The target is a DUF309 domain-containing protein from Rhodobacterales: MAGAEISLPPHAHQPGRNPRHGEEVFAAAHASVRPGMDLAALEASLAWRSGWLFITKGYFWEAHEVLEPVWLALPPNAPERRFVQGLIQTANAALKLAMVQPRAALRIVDIAEALLAECASHPALLGLPRRPVEDYLSSIRHDSAEMARKLAL

The starting design is a 69-residue minibinder: MFKEDLLDLIQDIMYSYPEHAEELEKFRERAEKAKTKEELLEVLKELLEFMGDKFVSIQIFFEQNEDEL

Structure prediction before any mutation:
């Protein structure tokens, strides 16, 4: 078991389709981040470690929730802030695809890819390599384009 | 495109925060009626002030789009 155990929420929230989780679900993740934390502390935080895991497990709204304090804790011009913003948008795009909104997903993929491109000089940020995120975004783009084509029929 | 994205954002917030639906509908109606990006950015700024730290995605959305003024 990792140092701080990461618990998956009981369901993945989709606006309009099931209820949003109460704040208690995110309390530990939110408490793991404070203003002024250095990069090593942020990298180790429950909020950060939960973010990508939630994305890979299909908890897209919840990934957004736990990544928000990480984003807030980073300086506006930091490449890490651009990267976290890119992950949040990756989660948002994946959510739109899961909600059968492929055109919205494609617009958000454009945004997420632009944010990751701004970090191109860094192969990894906060201990997470960019490549897996880029590959995931490519898969969202592919699946969204396929879905949009099928729905037009 | 910016208008569609803002309307989608407001709709998602309304569905996720039904306790704010009445106020959020006012924001949605203003965004729908807006004719310029400047009007849409004003809606977004006021939405950010209304939601504050409850939904940081609004602040992220604003920062992503402020350069297009």
């Amino acid at each position: 078991m990792a140092g701080a155990e990461i618990s998956l929420p009981p369901h993945a929230h989709q606006p309009g389709r099931n209820p949003r989780h109460g704040e208690e679900v995110f309390a530990a993740a939110h408490a793991s981040v404070r203003p002024g934390m250095d990069l090593a502390a942020l990298e180790a935080s429950l909020a950060w470690r939960s973010g990508w895991l939630f994305i890979t497990k299909g908890y897209f709204w919840e990934a957004h929730e736990v990544l928000e304090p990480v984003w807030l804790a980073l300086p506006p011009n930091a490449p890490e802030r651009r990267f976290v913003q890119g992950l949040i948008q990756t989660a948002n795009a994946a959510l739109k695809l899961a909600m059968v909104q492929p055109r919205a997903a494609l617009r958000i993929v454009d945004i997420a890819e632009a944010l990751l491109a701004e970090c191109a000089s860094h192969p990894a940020l906060l201990g997470l390599p960019r490549r897996p995120v880029e590959d995931y975004l490519s898969s969202i783009r592919h699946d969204s384009a396929e879905m949009a084509r099928k729905l037009a029929l | 495109m910016f208008k569609e994205d803002l309307l989608d954002l407001i709709q998602d917030i309304m569905y996720s925060y039904p306790e704010h639906a009445e106020e959020l509908e006012k924001f949605r109606e203003r965004a729908e009626k807006a004719k310029t990006k400047e009007e849409l950015l004003e809606v977004l700024k006021e939405l950010l002030e209304f939601m504050g730290d409850k939904f940081v995605s609004i602040q992220i959305f604003f920062e992503q789009n402020e350069d297009e003024l």

The site has a largely hydrophobic helical patch around the target's Trp71 and Ile88, bordered by polar side chains. Nearby lie Trp61, a loop carrying His13, Pro15 and Arg20, and the positive charges of Lys96 and Arg107. The binder reaches them mainly with its first and fourth helices.

All structures here are computed, and every effect on binding is a prediction from a modelled interface, not a measurement. Each mutant is made from the best binder so far, called the parent, and compared with it.

What happens on changing aspartate 8 to isoleucine and tyrosine 15 to glutamate? Asp8 forms a salt bridge with the target's Arg107, and Tyr15 rests against its Pro15 and Gly16. Predicted binding is weaker, and the mutant has no reliable pose. Losing the charge pair, the aromatic ring or both could be responsible.

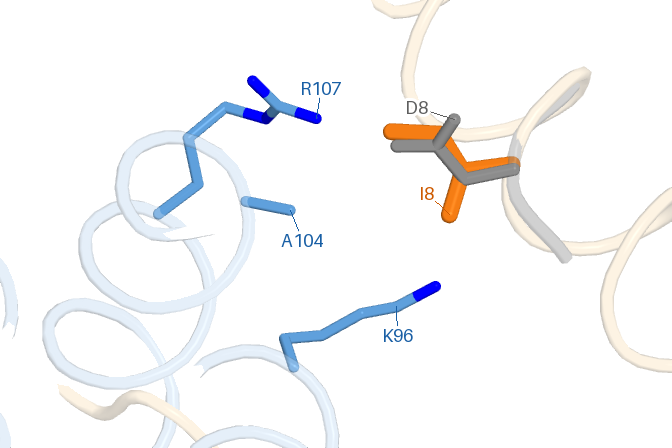
Aspartate 8 to isoleucine near the target's Lys96 and Arg107, with the old side chain gray, the new one orange and target residues blue. Dashes in these pictures mark polar contacts in a single prediction; a bond that most other predictions lack is treated as absent in the text.

How about methionine 1 to tyrosine with serine 57 to histidine? Met1 grazes the target's Arg107, while Ser57 hydrogen-bonds to its His64. The pair is predicted to be neutral, so the parent stays. Tyr1 finds no lasting contact, but His57 keeps the hydrogen bond and packs against the target's Trp61 and His64. That gain may be offset as Asp5 stops packing on the target's Arg107 and Val56 on its Trp71.

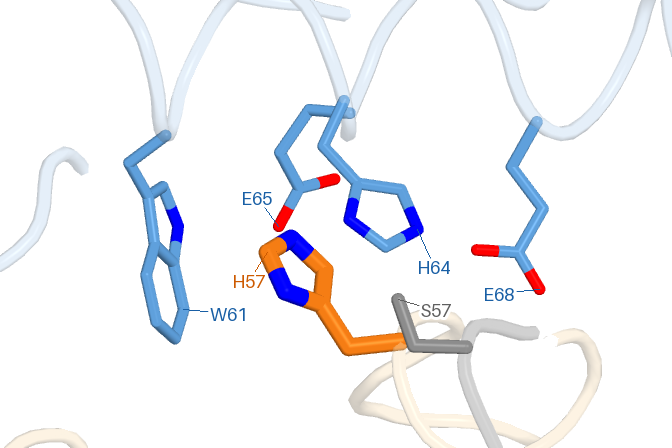
Serine 57 to histidine, with the target's Trp61, His64, Glu65 and Glu68.

What do glutamate 19 to tryptophan and phenylalanine 55 to methionine do? Glu19 pairs with the target's Arg20, and Phe55 lies against its Trp61. Together they are predicted to impair binding, and the pose becomes uncertain. Tryptophan cannot replace the salt bridge, which may be part of the cost.

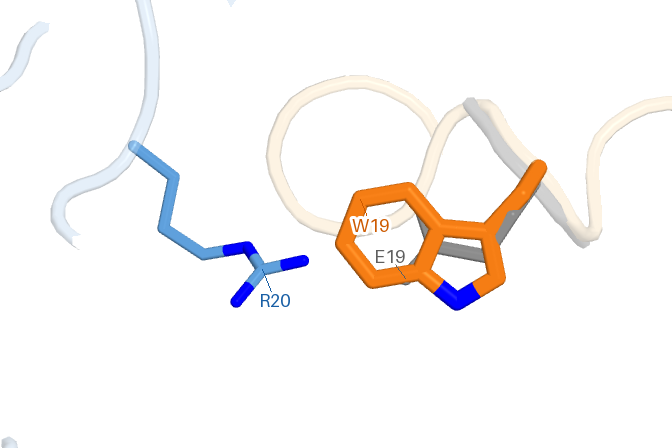
Glutamate 19 to tryptophan beside the target's Arg20.

What comes of aspartate 12 to alanine and valine 56 to histidine? Asp12 touches the target's Pro15 and pairs with its Lys96, while Val56 sits against its Glu68, Trp71 and Leu72. The mutant is predicted to bind more weakly, with no dependable placement. A salt bridge is forfeited and a polar ring replaces a compact hydrophobic group, and either might hurt.

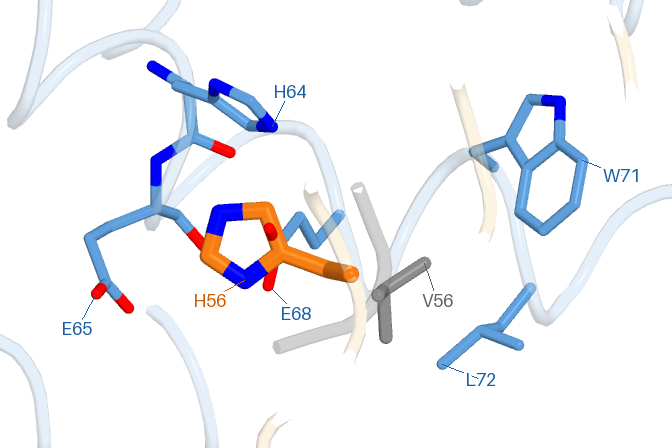
Valine 56 to histidine, with the target's Glu68, Trp71 and Leu72.

How does the binder take tyrosine 17 to glutamate and serine 57 to asparagine? Tyr17 leans on the target's Arg20, and Ser57 bonds to its His64. The combination is predicted to be deleterious. Glutamate could in principle pair with arginine, but no trustworthy pose emerges to show what happens.

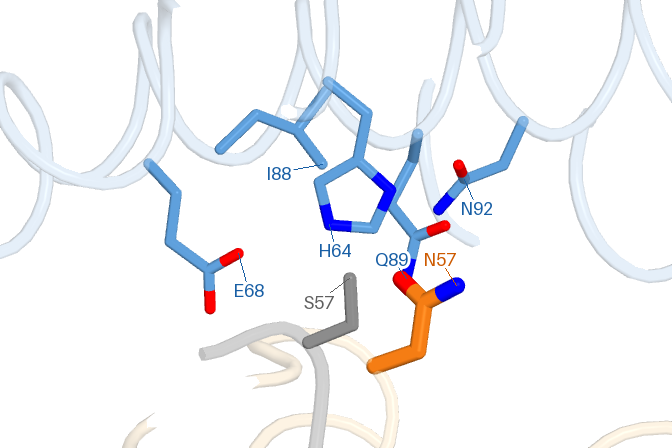
Serine 57 to asparagine, with the target's His64, Glu68 and Asn92.

And aspartate 5 to glutamate with serine 57 to aspartate? Asp5 packs and pairs with the target's Arg107, and Ser57 again has its bond to His64. Predicted binding weakens, leaving the pose unresolved. Asp57 may be repelled by the target's Glu68, though the longer acid at position 5 could also matter.

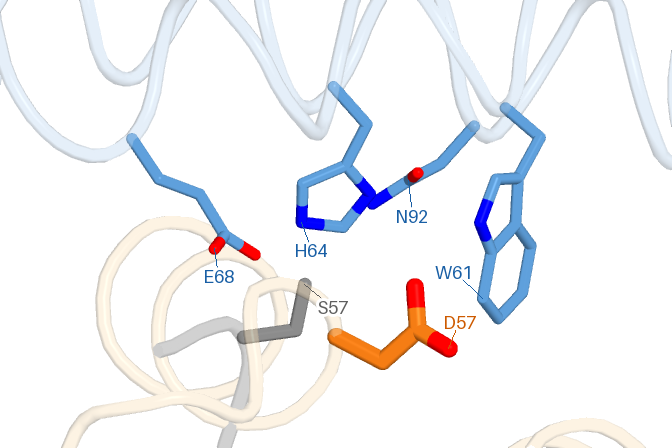
Serine 57 to aspartate, with the target's Trp61, His64 and Glu68.

What follows from isoleucine 60 to tyrosine and glutamate 63 to arginine? Ile60 packs against the target's Trp71, Gln85 and Ile88, and Glu63 touches its Trp71 and pairs with its Arg81. Predicted binding is about the same, and the parent is kept. Without a credible pose, the contacts cannot explain why added bulk and a reversed charge change so little.

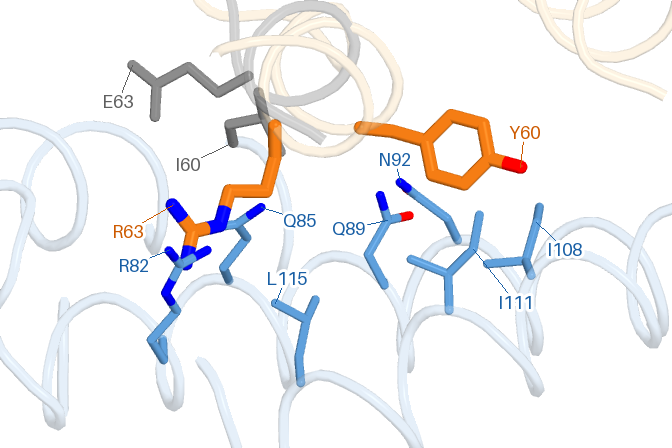
Isoleucine 60 to tyrosine and glutamate 63 to arginine, with the target's Arg82, Gln85, Gln89 and Ile111.

What is the effect of aspartate 12 to leucine and tyrosine 15 to threonine? Both original residues touch the target's Pro15, and Asp12 also pairs with its Lys96. These mutations are predicted to impair binding, and the binder's position is unclear. Leucine lacks the charge, and threonine probably covers less of the loop than a ring does.

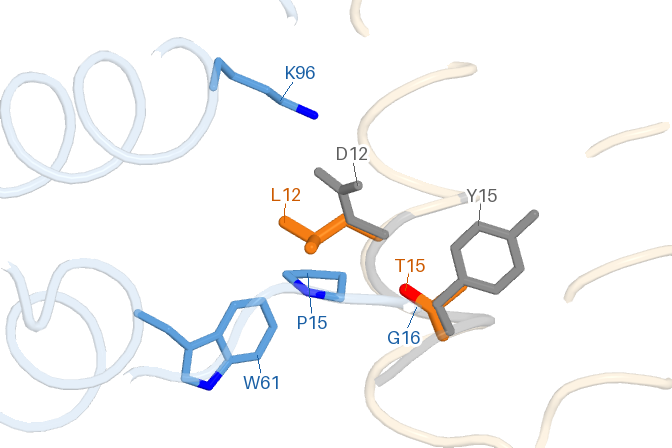
Aspartate 12 to leucine and tyrosine 15 to threonine, with the target's Pro15, Gly16 and Lys96.

What about glutamate 4 to leucine and aspartate 12 to valine? These acids pair with the target's Arg107 and Lys96, respectively. The mutant is predicted to bind more weakly and finds no settled pose. Alanine, leucine and valine at position 12 have now all fared poorly, which suggests the acid matters, although each came with another mutation.

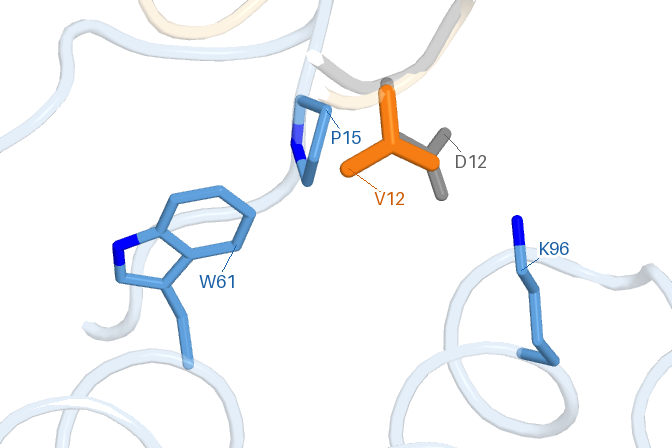
Aspartate 12 to valine, with the target's Pro15, Trp61 and Lys96.

How do serine 16 to asparagine and phenylalanine 55 to tryptophan fare? Ser16 hydrogen-bonds to the target's His13 and, through a backbone contact, its Arg20, and both residues touch its Trp61. Predicted binding is weaker. The pose is too doubtful to say whether either larger side chain disrupts those contacts.

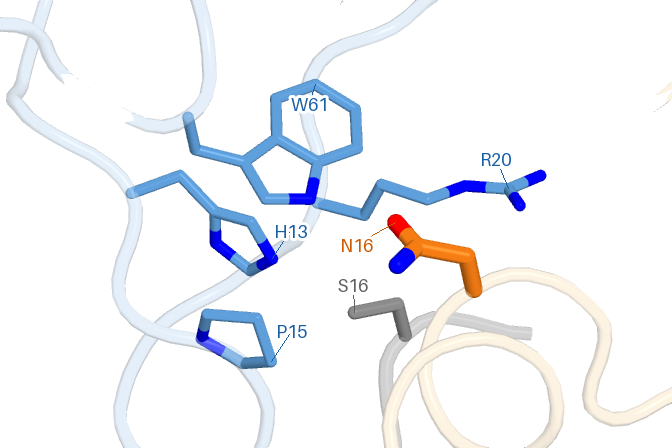
Serine 16 to asparagine, with the target's His13, Arg20 and Trp61.

What happens with lysine 54 to glycine and aspartate 67 to lysine? Neither residue makes steady contact with the target. The pair is predicted to be beneficial, and this mutant becomes the parent. The new residues make no steady contact either, and Asp5 loses its packing on the target's Arg107, so contacts don't explain the gain. Glycine at the end of the binder's third helix may ease the turn into the fourth.

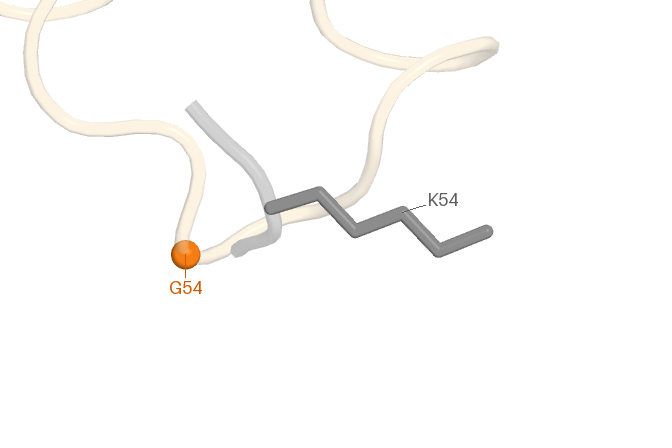
Lysine 54 to glycine, with no target residue close enough to draw.

What comes of serine 16 to lysine and isoleucine 60 to serine? Ser16 contacts the target's His13, Arg20 and Trp61, and Ile60 packs on its Trp71, Gln85 and Ile88. Predicted binding is much stronger, and both mutations are carried forward.

The binder shifts. Lys16 lies along the target's Trp61 and His64 and forms a salt bridge with its Glu65, while Ser60 hydrogen-bonds to its Gln85 and Gln89. Elsewhere, Asp8 gains the target's Lys96, Tyr15 bonds to its His13 but leaves its Gly16, and Asp5 packs on its Arg107 as Glu4 lets go. A long cation reaching an acid and a small hydroxyl fitting between amides plausibly support the new seating, but their shares cannot be separated.

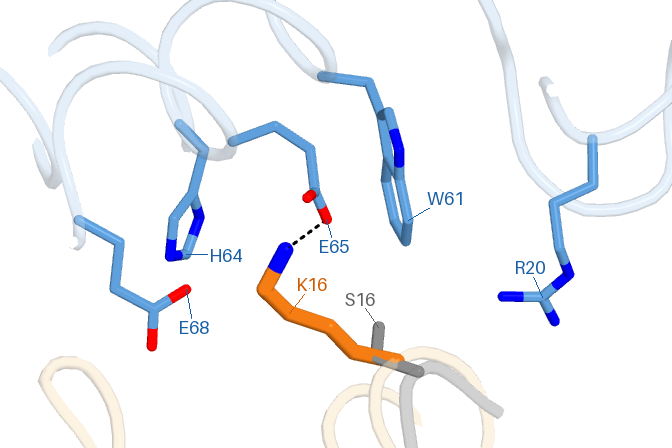
Serine 16 to lysine, with the target's Trp61, His64, Glu65 and Glu68.

How about serine 57 to arginine and glutamate 63 to tyrosine? In this parent, Ser57 bonds to the target's Asn92, while Glu63 pairs with its Arg82 and bonds to its Gln85. The mutant is predicted to bind far more weakly. Arg57 packs against the target's His64 and Asn92 without the hydrogen bond, and Tyr63 turns to its Leu115 and Glu118. Tyr15 also loses packing on the target's Arg20, and Phe61 on its Arg107. The new contacts apparently cannot repay those lost.

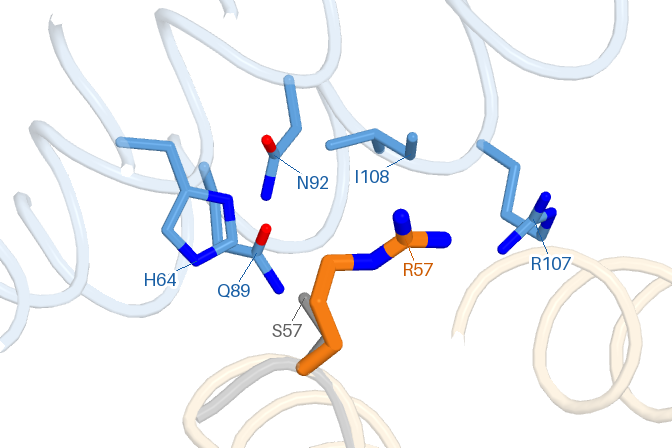
Serine 57 to arginine, with the target's His64, Gln89 and Asn92.

What do phenylalanine 55 to aspartate and glutamine 64 to histidine do? Phe55 now only brushes the target's Trp71, and Gln64 packs on its Ile111. They are predicted to improve binding, giving a new parent. The binder's His64 touches the target's Asp110 as well as Ile111, and Lys16 trades its packing and Glu65 salt bridge for a hydrogen bond to the target's His64. Asp55 sits near the target's Glu68, normally an unfavorable pairing, so the gain may come from the histidine or from removing a little-used hydrophobic ring.

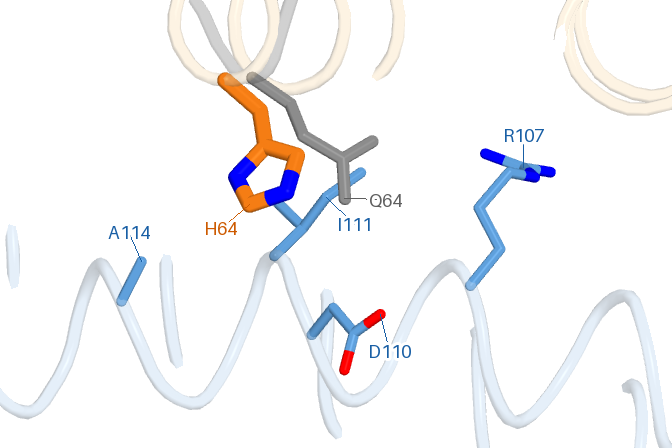
Glutamine 64 to histidine, with the target's Arg107, Asp110, Ile111 and Ala114.

What follows from tyrosine 15 to tryptophan and glutamate 66 to lysine? Tyr15 packs against the target's Pro15, Arg20 and Trp61 and hydrogen-bonds to its His13 and Arg20, while Glu66 has no regular partner. Predicted binding is much weaker. The binder docks differently, with Trp15 among the target's Trp61, His64, Ile88 and Leu95, and Lys66 still unengaged. The larger ring, lacking a hydroxyl, may not fit tyrosine's place by the loop.

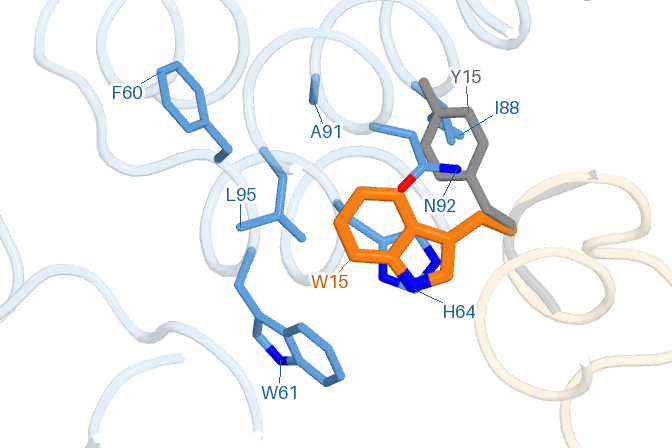
Tyrosine 15 to tryptophan, with the target's Trp61, His64, Ile88 and Leu95.

And glycine 54 to leucine with valine 56 to phenylalanine? Gly54 skims the target's Glu68, Trp71 and Leu72, while Val56 nestles among its His64, Glu68, Trp71, Gln85 and Ile88. The pair is predicted to be strongly deleterious. Leu54 only grazes the target's Glu68, and Phe56 exchanges its His64 for Gln89. Asp8 loses the target's Lys96, and Lys16 its bond to His64. The ring may wedge the partners apart, or leucine may strain the turn.

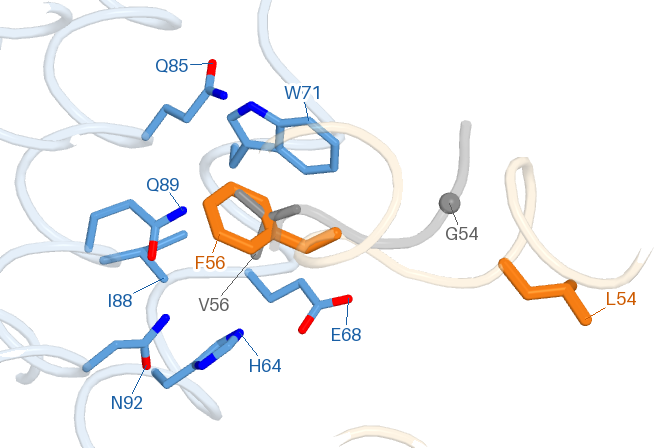
Valine 56 to phenylalanine and glycine 54 to leucine, with the target's His64, Glu68, Trp71 and Ile88.

What about tyrosine 15 to tryptophan alongside phenylalanine 61 to leucine? Tyr15 holds the target's loop and Trp61, and Phe61 lies against its Arg107. This mutant is predicted to bind much more weakly, with no convincing pose. Tryptophan at position 15 is common to two large setbacks, making it the likelier cause, though losing a ring against arginine could contribute.

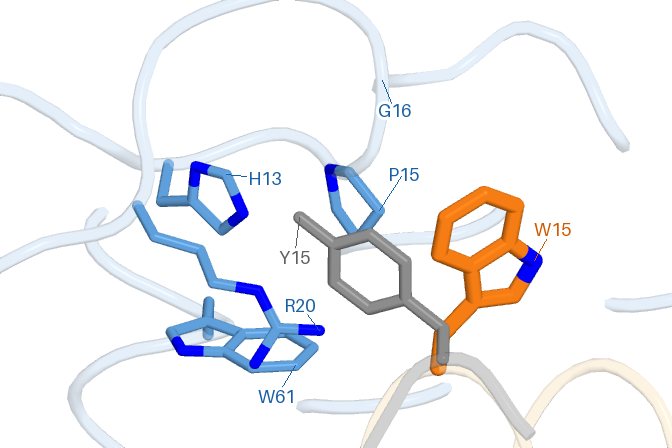
Tyrosine 15 to tryptophan, with the target's His13, Pro15, Arg20 and Trp61.

The best design overall carries Lys16, Gly54, Asp55, Ser60, His64 and Lys67. Its modelled interface is confident, and it is predicted to bind far more tightly than the start: MFKEDLLDLIQDIMYKYPEHAEELEKFRERAEKAKTKEELLEVLKELLEFMGDGDVSIQSFFEHNEKEL

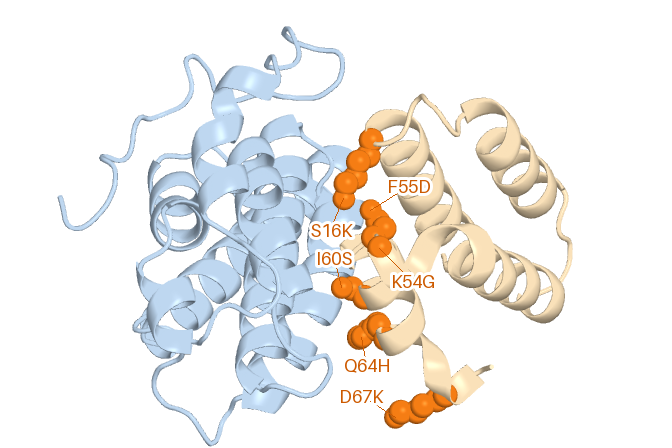
The final complex, with the target pale blue, the binder pale orange and side chains that differ from the start as orange spheres.

On the binder's first helix, the predictions favor acids at positions 5, 8 and 12, facing the target's Lys96 and Arg107. They favor tyrosine at 15 against the target's loop and Trp61, and lysine at 16, which in the final model reaches the target's His64 and Glu68.

On the fourth helix, following a glycine at 54, they favor a compact valine at 56 against the target's Trp71 and Ile88, and serines at 57 and 60 bonding to its Asn92, Gln85 and Gln89. Beyond these, Phe61 rests on the target's Arg107, Glu63 pairs with its Arg82, and the binder's His64 covers its Asp110 and Ile111.

The predictions argue against hydrophobic replacements for the first helix's acids, against replacing Tyr15, and against a ring at 56 or arginine at 57. Because mutations came in pairs, each preference is an inference, but together they point to matched charges and well-placed hydrogen bonds over added bulk.